Our target was ClpS from Sinorhizobium, the adapter that delivers substrates to the ATP-dependent Clp protease. The site combined a stretch of polar, acidic loop with a neighbouring helical surface.

Here is the target sequence: MSDNDAAAKPKIKTKPKLERPRLYKVMLVNDDYTPREFVVMVLKAVFHMSEETGYRVMMTAHKLGTSVVVVCARDIAESKAKEATELGKEAGFPLLFTTEPEE

We started from this antibody Fv: VH: QVQLQQPGAELVMPGASVKLSCKASGYTFTDAFMHWVKQRPGEGLEWIGEIRVYDGDTNDNQKFKGKATLTVDKSSSTAYMQLSSLTSEDSAVYYCARREGIFYSPDKFDYWGQGTSVTVSS VL: DIQMTQSPSSLSASLGGKVTITCKASQDIHGRLAWYQHKPGKGPRLLIHYATRLQPGIPSRFSGSGSGRDYSFSISNLEPVDIATYYCLQHLRGRTFGAGTKLELK

The predicted pose of the binder on its target:
């Protein structure tokens, strides 16, 4: 008894929706307490910024309330924001990095 | 001790300008920001802006852009605010206030002057 | 710009009592909120910064709490020296005062 290959009914493919990964912003939040040298140190250590870039990001947060630090995948953004925020907490500062979706 | 000295009153004509002074003592003037705050009679407090004394960099409330200009004279430890094109809306008490520097923000007291009462005659 | 809605606009309370004042921000301010006391003829006096941190020299009967957009300030064991107008201030982006709360004794 031989097998046969009946042609399988082709599956109708719908157009994929936009499927690129949703990216997230890491935001530095301004405060009036954390020393600038400490903020720049964190930006260099966690986000690999130059001193010049770190200072500019810090000053943007001072003037605008928040500053975009990096845009990346959600898991990386959340991990880096948590790491940077914990460095501030360990030093006794209210330093805060948050995440939000890039739109 | 930290003190911020302001003149008690200014009487000015509509359309003129006035330059309000705030003389600081009892701390290193260049290590802090100076803020200015407006209070109209019977109303609340309204932030005008801040100046970083070290280099004169300002952060101004957009509402006061073109109305208020902040400057400092480091040699006399005096901050200034110039109000231009005065109208009755500018009649208010104006306070200067020092914050211990944002860049070196230890937990220190926020200090205020006693305020200057500006009256724009009608 | 960030708006601050402070309530009540005025209140009357008895010596030894407790009062609570609230401020609501138009957006999350992440605890970047201060409380000021203002008496006639004097400059404002900072009581609480970073929503909950009492300034040195301020009695512990003053307290602050809250997060996000919603913040509260309380005075317990009211004394005659507490008669003043009280303001919240956001300092996340620029500075915005609440409209103030005038405290009177009964």
């Amino acid at each position: 008894m031989s097998d046969n290959d009946a042609a399988a009914k082709p599956k109708i493919k719908t157009k994929p929706k936009l499927e690129r990964p949703r990216l997230y912003k890491v935001m530095l939040v301004n405060d009036d307490y954390t020393p600038r040298e400490f903020v720049v140190m964190v930006l260099k250590a966690v986000f690999h910024m130059s001193e010049e870039t770190g200072y500019r990001v810090m000053m943007t947060a001072h003037k605008l309330g928040t500053s975009v630090v990096v845009v990346c995948a959600r898991d990386i953004a959340e991990s880096k924001a948590k790491e940077a925020t914990e460095l501030g907490k360990e030093a006794g500062f209210p330093l805060l990095f948050t995440t939000e979706p890039e739109e | 001790q930290v003190q911020l000295q302001q003149p008690g009153a200014e009487l000015v004509m509509p359309g003129a300008s006035v330059k309000l002074s705030c003389k600081a003592s009892g701390y290193t003037f260049t290590d802090a920001f100076m803020h200015w705050v407006k209070q109209r009679p019977g109303e609340g407090l309204e932030w005008i802006g801040e100046i970083r004394v070290y280099d004169g960099d300002t952060n101004d409330n957009q509402k006061f852009k073109g109305k208020a200009t902040l400057t400092v004279d480091k040699s006399s430890s005096t901050a200034y605010m110039q109000l231009s094109s005065l109208t009755s809306e500018d009649s208010a008490v104006y306070y200067c206030a020092r914050r211990e520097g944002i860049f070196y923000s230890p937990d220190k007291f926020d200090y205020w002057g006693q305020g200057t009462s500006v009256t724009v005659s009608s | 710009d960030i708006q601050m809605t402070q309530s009540p606009s005025s209140l009357s309370a008895s010596l030894g009592g407790k009062v609570t004042i609230t401020c609501k921000a138009s957006q999350d301010i992440h605890g970047r909120l201060a409380w000021y006391q203002h008496k006639p003829g004097k400059g404002p006096r900072l009581l609480i910064h970073y929503a909950t941190r009492l300034q040195p020299g301020i009695p512990s009967r003053f307290s602050g709490s809250g997060s996000g957009r919603d913040y509260s300030f309380s005075i317990s064991n009211l004394e005659p020296v507490d008669i003043a107008t009280y303001y919240c201030l956001q300092h996340l982006r620029g500075r915005t005062f609440g409209a103030g709360t005038k405290l009177e004794l009964k």

Every structure and binding outcome here came from prediction, and none was measured. I will mark antibody residues HC or LC, for heavy or light chain, and number them sequentially along each chain; unmarked residues belong to ClpS.

At the outset, LC R32 and LC R95 formed salt bridges with D31 and D32, respectively, in the acidic loop. On the helical side, HC E50 hydrogen-bonded to H62 and HC D57 paired with K63. Each step mutated the best design so far, the parent sequence, and was compared with it.

## Step 1: HC S105A

The first mutation, HC S105A in CDR-H3, gave a far poorer predicted binder. The serine had made no steady contact with ClpS, yet the alanine variant could not be placed with confidence. The contacts did not explain this, and the serine stayed.

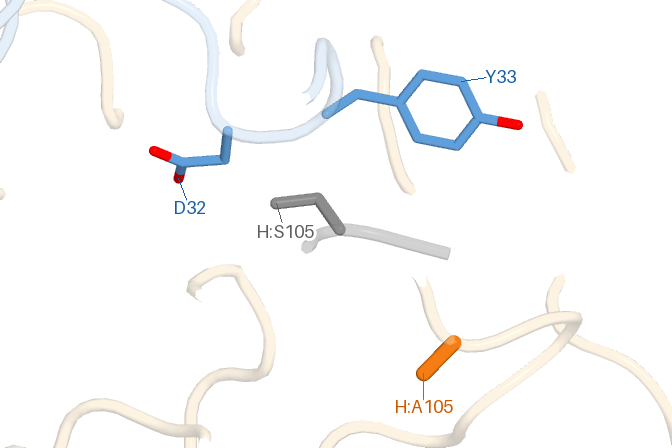
HC S105A is overlaid on the parent pose near D32 and Y33, with the old side chain gray, the new one orange and target residues blue. Only one of the repeated predictions is pictured each time, with dashes for its possible hydrogen bonds; the description keeps to bonds found in a majority of the models.

## Step 2: HC R52Y

With HC R52Y in CDR-H2, the design was predicted to bind better. The arginine had only grazed Y55 and M59, whereas the tyrosine hydrogen-bonded to R36. Elsewhere, HC I102 gained contact with M59, and HC F103 with N30 and D31. A neutral hydrogen-bonding group probably suited the neighbourhood of R36 better than another positive charge. This became the parent sequence.

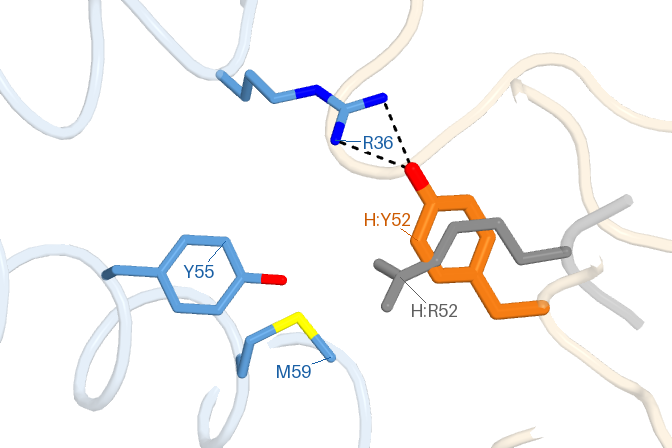
HC R52Y is shown with R36, Y55 and M59.

## Step 3: LC R32W

Next came LC R32W in CDR-L1, which was predicted to bind far worse and was dropped. Besides its salt bridge to D31, the arginine had hydrogen-bonded to the backbones of N30 and P94. With tryptophan, no reliable pose emerged, perhaps because a bulky ring fitted this polar spot poorly.

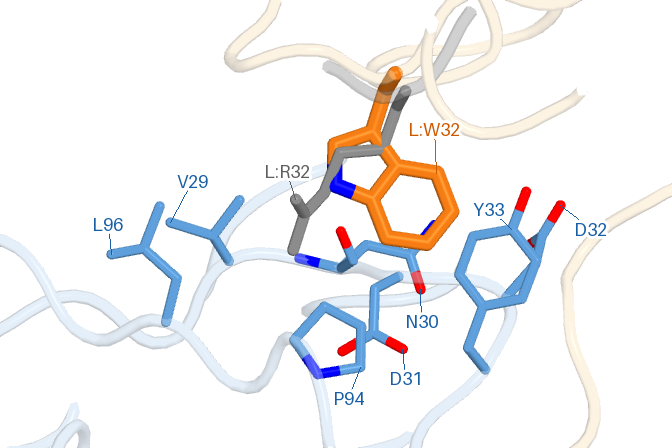
LC R32W is overlaid on the parent pose beside N30, D31 and P94.

## Step 4: LC R32K

LC R32K, at the same position, also made a far poorer predicted binder, with no convincing placement. Positive charge alone was apparently insufficient, and lysine's single amine may have been unable to reproduce the arginine's backbone hydrogen bonds. The parent sequence stood.

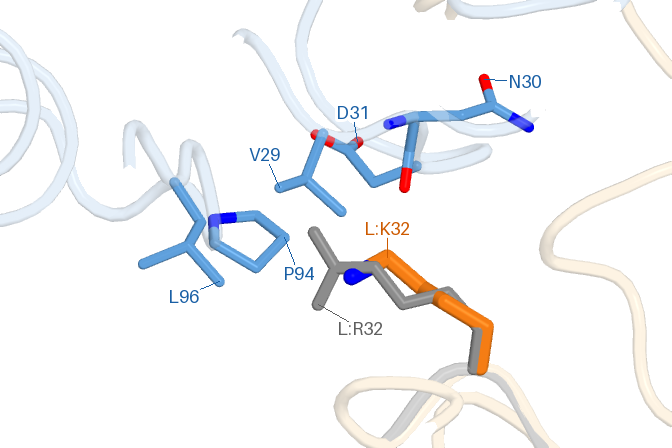
LC R32K appears with N30, D31 and P94.

## Step 5: HC E50G, HC T58N, HC S105G, LC L92I

Together, HC E50G, HC T58N, HC S105G and LC L92I were predicted to bind far worse. In the parent, HC E50 hydrogen-bonded to H62, while LC L92 touched G65 and bonded through its backbone to N30. The other two positions only brushed ClpS. The variant had no dependable pose and was discarded, with no single mutation identifiable as the cause.

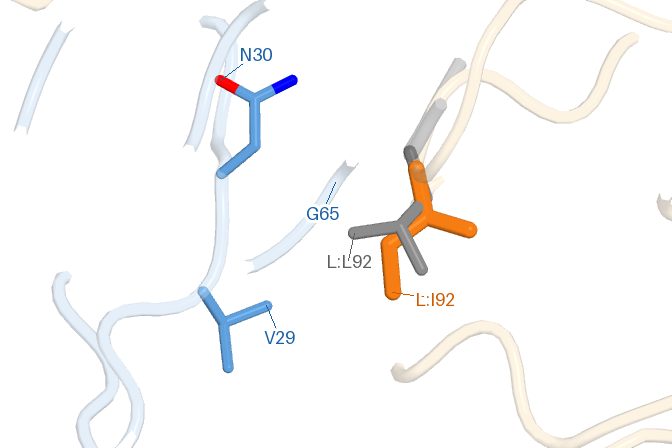
LC L92I is overlaid on the parent pose near V29, N30 and G65.

## Step 6: HC G101L, HC P106N, LC R32K, LC H91V

Combining HC G101L, HC P106N, LC R32K and LC H91V produced a far poorer predicted binder. HC G101 had skimmed R36, HC P106 and LC H91 had rested against Y33, and the histidine had also hydrogen-bonded to D32. No trustworthy pose remained, and nothing was kept. LC R32K had been damaging alone, so this said little about its companions.

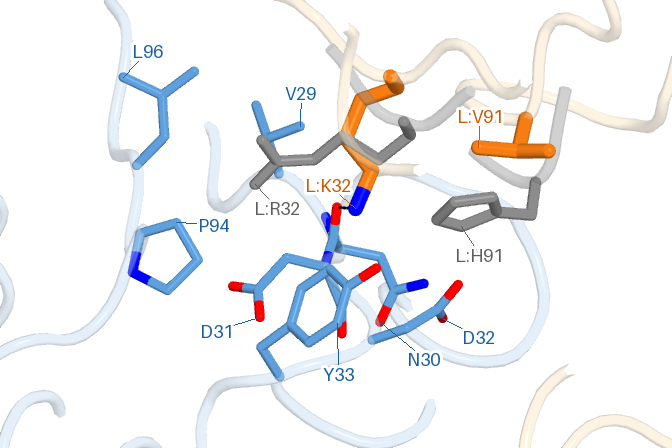
LC R32K and LC H91V are shown with N30, D31, D32 and Y33.

## Step 7: HC F103I

The CDR-H3 mutation HC F103I was predicted to bind far worse. The phenylalanine had nestled among N30, D31, T34, R36, V39 and M58, whereas the isoleucine variant could not be confidently positioned. A shorter, branched side chain probably substituted poorly for a flat ring, and it was not retained.

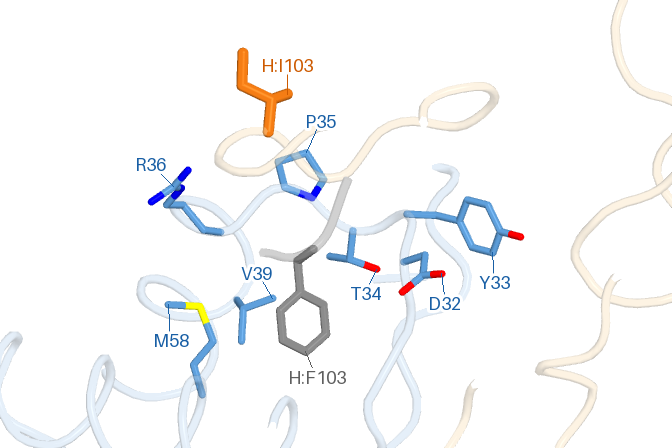
HC F103I is overlaid on the parent pose among T34, R36, V39 and M58.

## Step 8: HC I102W

Next door, HC I102W yielded a far poorer predicted binder. The isoleucine had lain against M58, M59 and H62, and tryptophan may have been too large for that spot, although without a reliable pose this remained an inference. The parent sequence was unchanged.

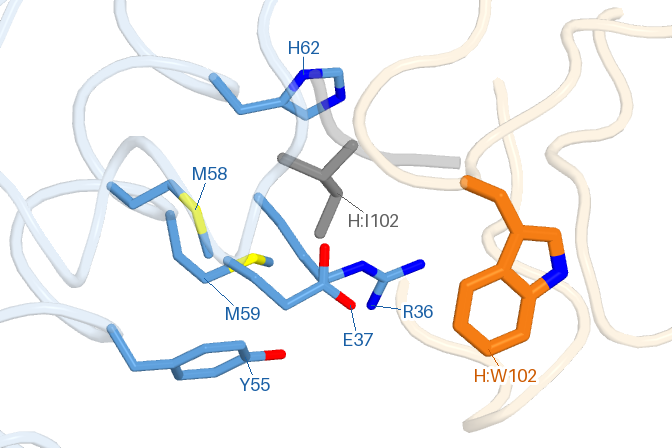
HC I102W is overlaid on the parent pose beside M58, M59 and H62.

## Step 9: HC F103Y

HC F103Y gave a better predicted binder and was carried forward. The tyrosine traded the phenylalanine's contacts for one with E37. Meanwhile, HC I102 left M59, settled against R36 and formed a backbone-to-backbone hydrogen bond with it, and HC F33 also reached R36. Taken with the isoleucine result, this suggested a preference for an aromatic ring, with the hydroxyl perhaps encouraging the loop to sit differently.

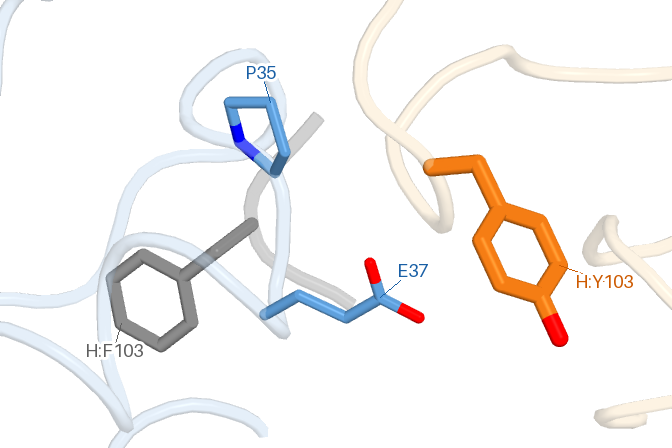
HC F103Y is shown with P35 and E37, with the earlier binder overlaid on the new pose.

## Step 10: HC R99L, HC F109K, LC R32N, LC H91V

A variant carrying HC R99L, HC F109K, LC R32N and LC H91V was predicted to bind better and became the parent sequence. HC L99 gave up the arginine's salt bridge and other contacts with D32, and HC position 109 made no steady contact before or after. LC N32 lost the D31 salt bridge and the P94 bond, but still touched D31 and hydrogen-bonded to the N30 backbone. LC V91 stayed against D32, exchanging the histidine's hydrogen bond there for a backbone bond to N30.

The pose shifted too. HC T58 gained a backbone hydrogen bond to K63, HC F33 met M59 and HC I102 met H62, while some packing against R36 and E37 disappeared. The new fit may have outweighed the lost salt bridges, but no one mutation could take the credit.

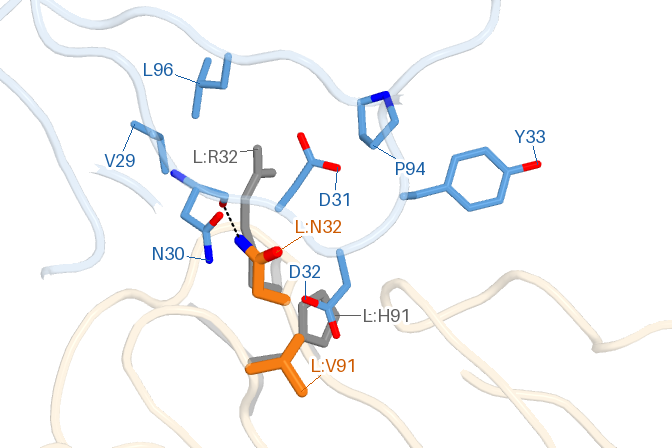
LC R32N and LC H91V appear with N30, D31, D32 and P94.

## Step 11: HC F33T, HC E50N, LC L92N, LC R93V

The set HC F33T, HC E50N, LC L92N and LC R93V made a far poorer predicted binder and was set aside. Between them, the original HC residues had covered M59 and H62, and the LC pair N30, L64 and G65. Disturbing both patches at once may be why no credible pose was found.

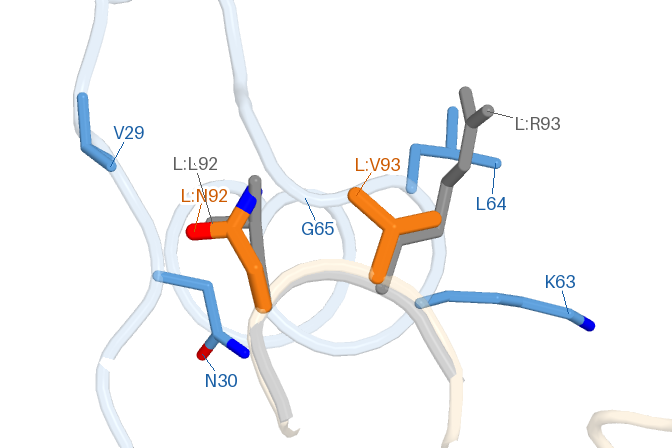
LC L92N and LC R93V are overlaid on the parent pose near N30, L64 and G65.

## Step 12: LC L92A

With LC L92A in CDR-L3, the design was predicted to bind worse. Alanine preserved the backbone hydrogen bond to N30 but lost the packing against N30 and G65. HC Y104 also left P35, although HC I102 gained D32. The leucine, whose bulk seemed to contribute beyond the backbone bond, stayed.

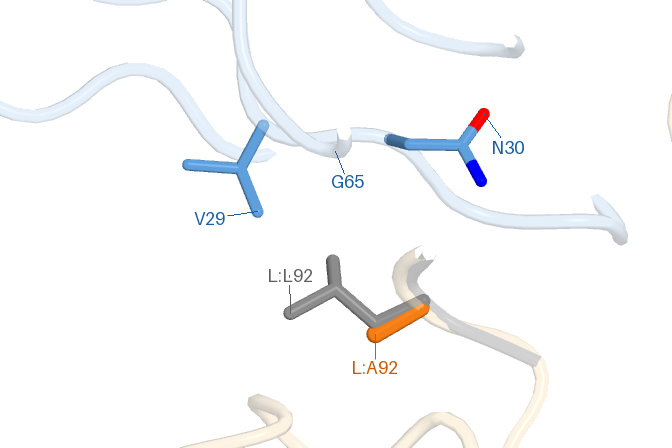
LC L92A is shown with V29, N30 and G65.

## Step 13: HC Y52K, HC T58P, LC N32S, LC V91F

HC Y52K, HC T58P, LC N32S and LC V91F together were predicted to bind far worse. The replaced residues had all made hydrogen bonds, to R36, K63 or N30, and the variant's placement was unreliable. Lysine put a positive charge back near R36, and proline constrained the backbone near K63, but the causes could not be separated. None was adopted.

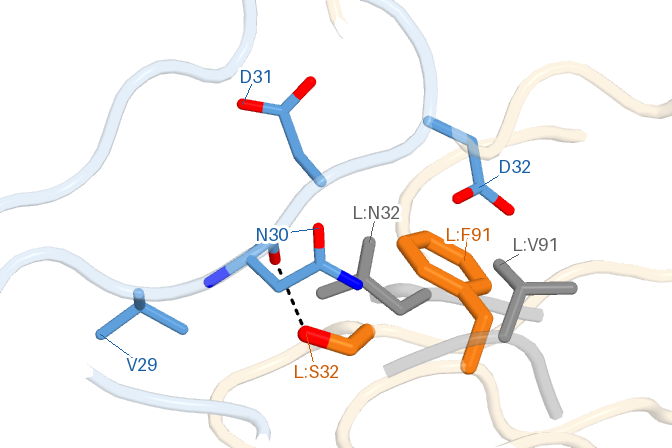
LC N32S and LC V91F appear beside N30, D31 and D32.

## Step 14: HC F33S

In CDR-H1, HC F33S gave a poorer predicted binder. The ring had covered M59 and H62, while serine made no lasting contact, probably because it was too small. HC Y52 picked up H62 and K63, but HC T58 lost its bond to K63 and HC Y103 left R36. The phenylalanine remained.

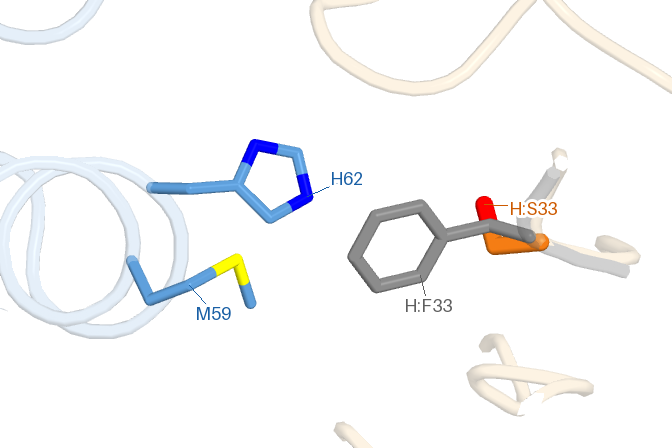
HC F33S is shown with M59 and H62.

## Step 15: HC D57P

The CDR-H2 mutation HC D57P was predicted to bind far worse and was dropped. Where aspartate had formed a salt bridge with K63, proline scarcely reached it. The pose moved, and the neighbouring HC T58 lost its backbone bond to K63. Both the missing charge and proline's rigidity may have contributed.

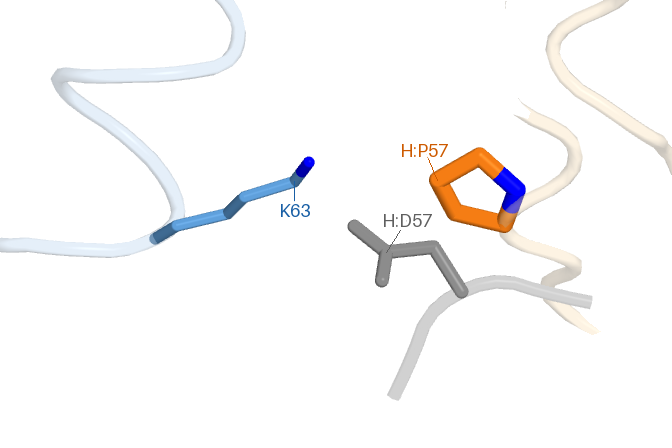
HC D57P appears beside K63.

## Step 16: HC I102L, LC Y50A, LC V91H, LC R93T

Introducing HC I102L, LC Y50A, LC V91H and LC R93T produced a poorer predicted binder, so the parent sequence stood. HC L102 kept H62 but lost M58 and the backbone bond with R36. LC A50 let go of P94, which LC R53 picked up. New hydrogen bonds, from LC H91 to D32 and from LC T93 to the K63 backbone, apparently did not compensate, though the individual effects were unresolved.

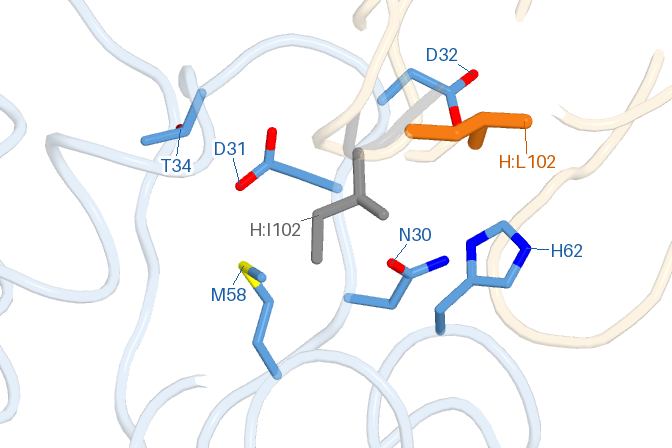
HC I102L is shown with D32, M58 and H62.

## What the predictions favored

The best design came from step 10 and carried HC R52Y, HC R99L, HC F103Y, HC F109K, LC R32N and LC H91V. It was predicted to bind far better than the start, with moderate confidence in its interface.

Here is its sequence: VH: QVQLQQPGAELVMPGASVKLSCKASGYTFTDAFMHWVKQRPGEGLEWIGEIYVYDGDTNDNQKFKGKATLTVDKSSSTAYMQLSSLTSEDSAVYYCARLEGIYYSPDKKDYWGQGTSVTVSS VL: DIQMTQSPSSLSASLGGKVTITCKASQDIHGNLAWYQHKPGKGPRLLIHYATRLQPGIPSRFSGSGSGRDYSFSISNLEPVDIATYYCLQVLRGRTFGAGTKLELK

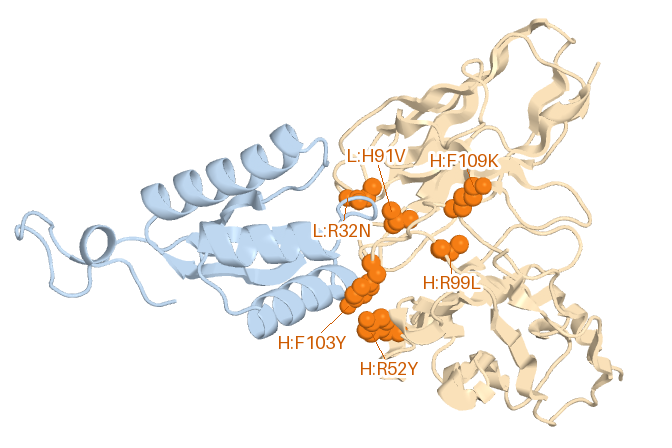
The final complex shows ClpS in pale blue and the antibody in pale orange, with side chains that differ from the start as orange spheres.

So what did ClpS want from a binder? On the helical side, the predictions favored aromatic rings: HC F33 over M59 and H62, HC Y52 hydrogen-bonding to R36, and HC Y103 against R36 and M58. Alongside them sat a medium-sized hydrophobic residue, HC I102, and two acids, HC E50 for H62 and HC D57 for K63.

Along the acidic loop, the favored design surrounded N30 with hydrogen bonds from LC N32 and the backbones of LC V91 and LC L92. It also kept that leucine's bulk against G65 and the positive charge of LC R95 opposite D32.

The predictions argued against shrinking HC F33 or LC L92, losing the ring at HC 103, or placing tryptophan at HC 102, proline at HC 57, or tryptophan or lysine at LC 32. They also favored caution with mutations that looked harmless, since even HC S105A, with no steady contact to lose, was predicted to bind far worse.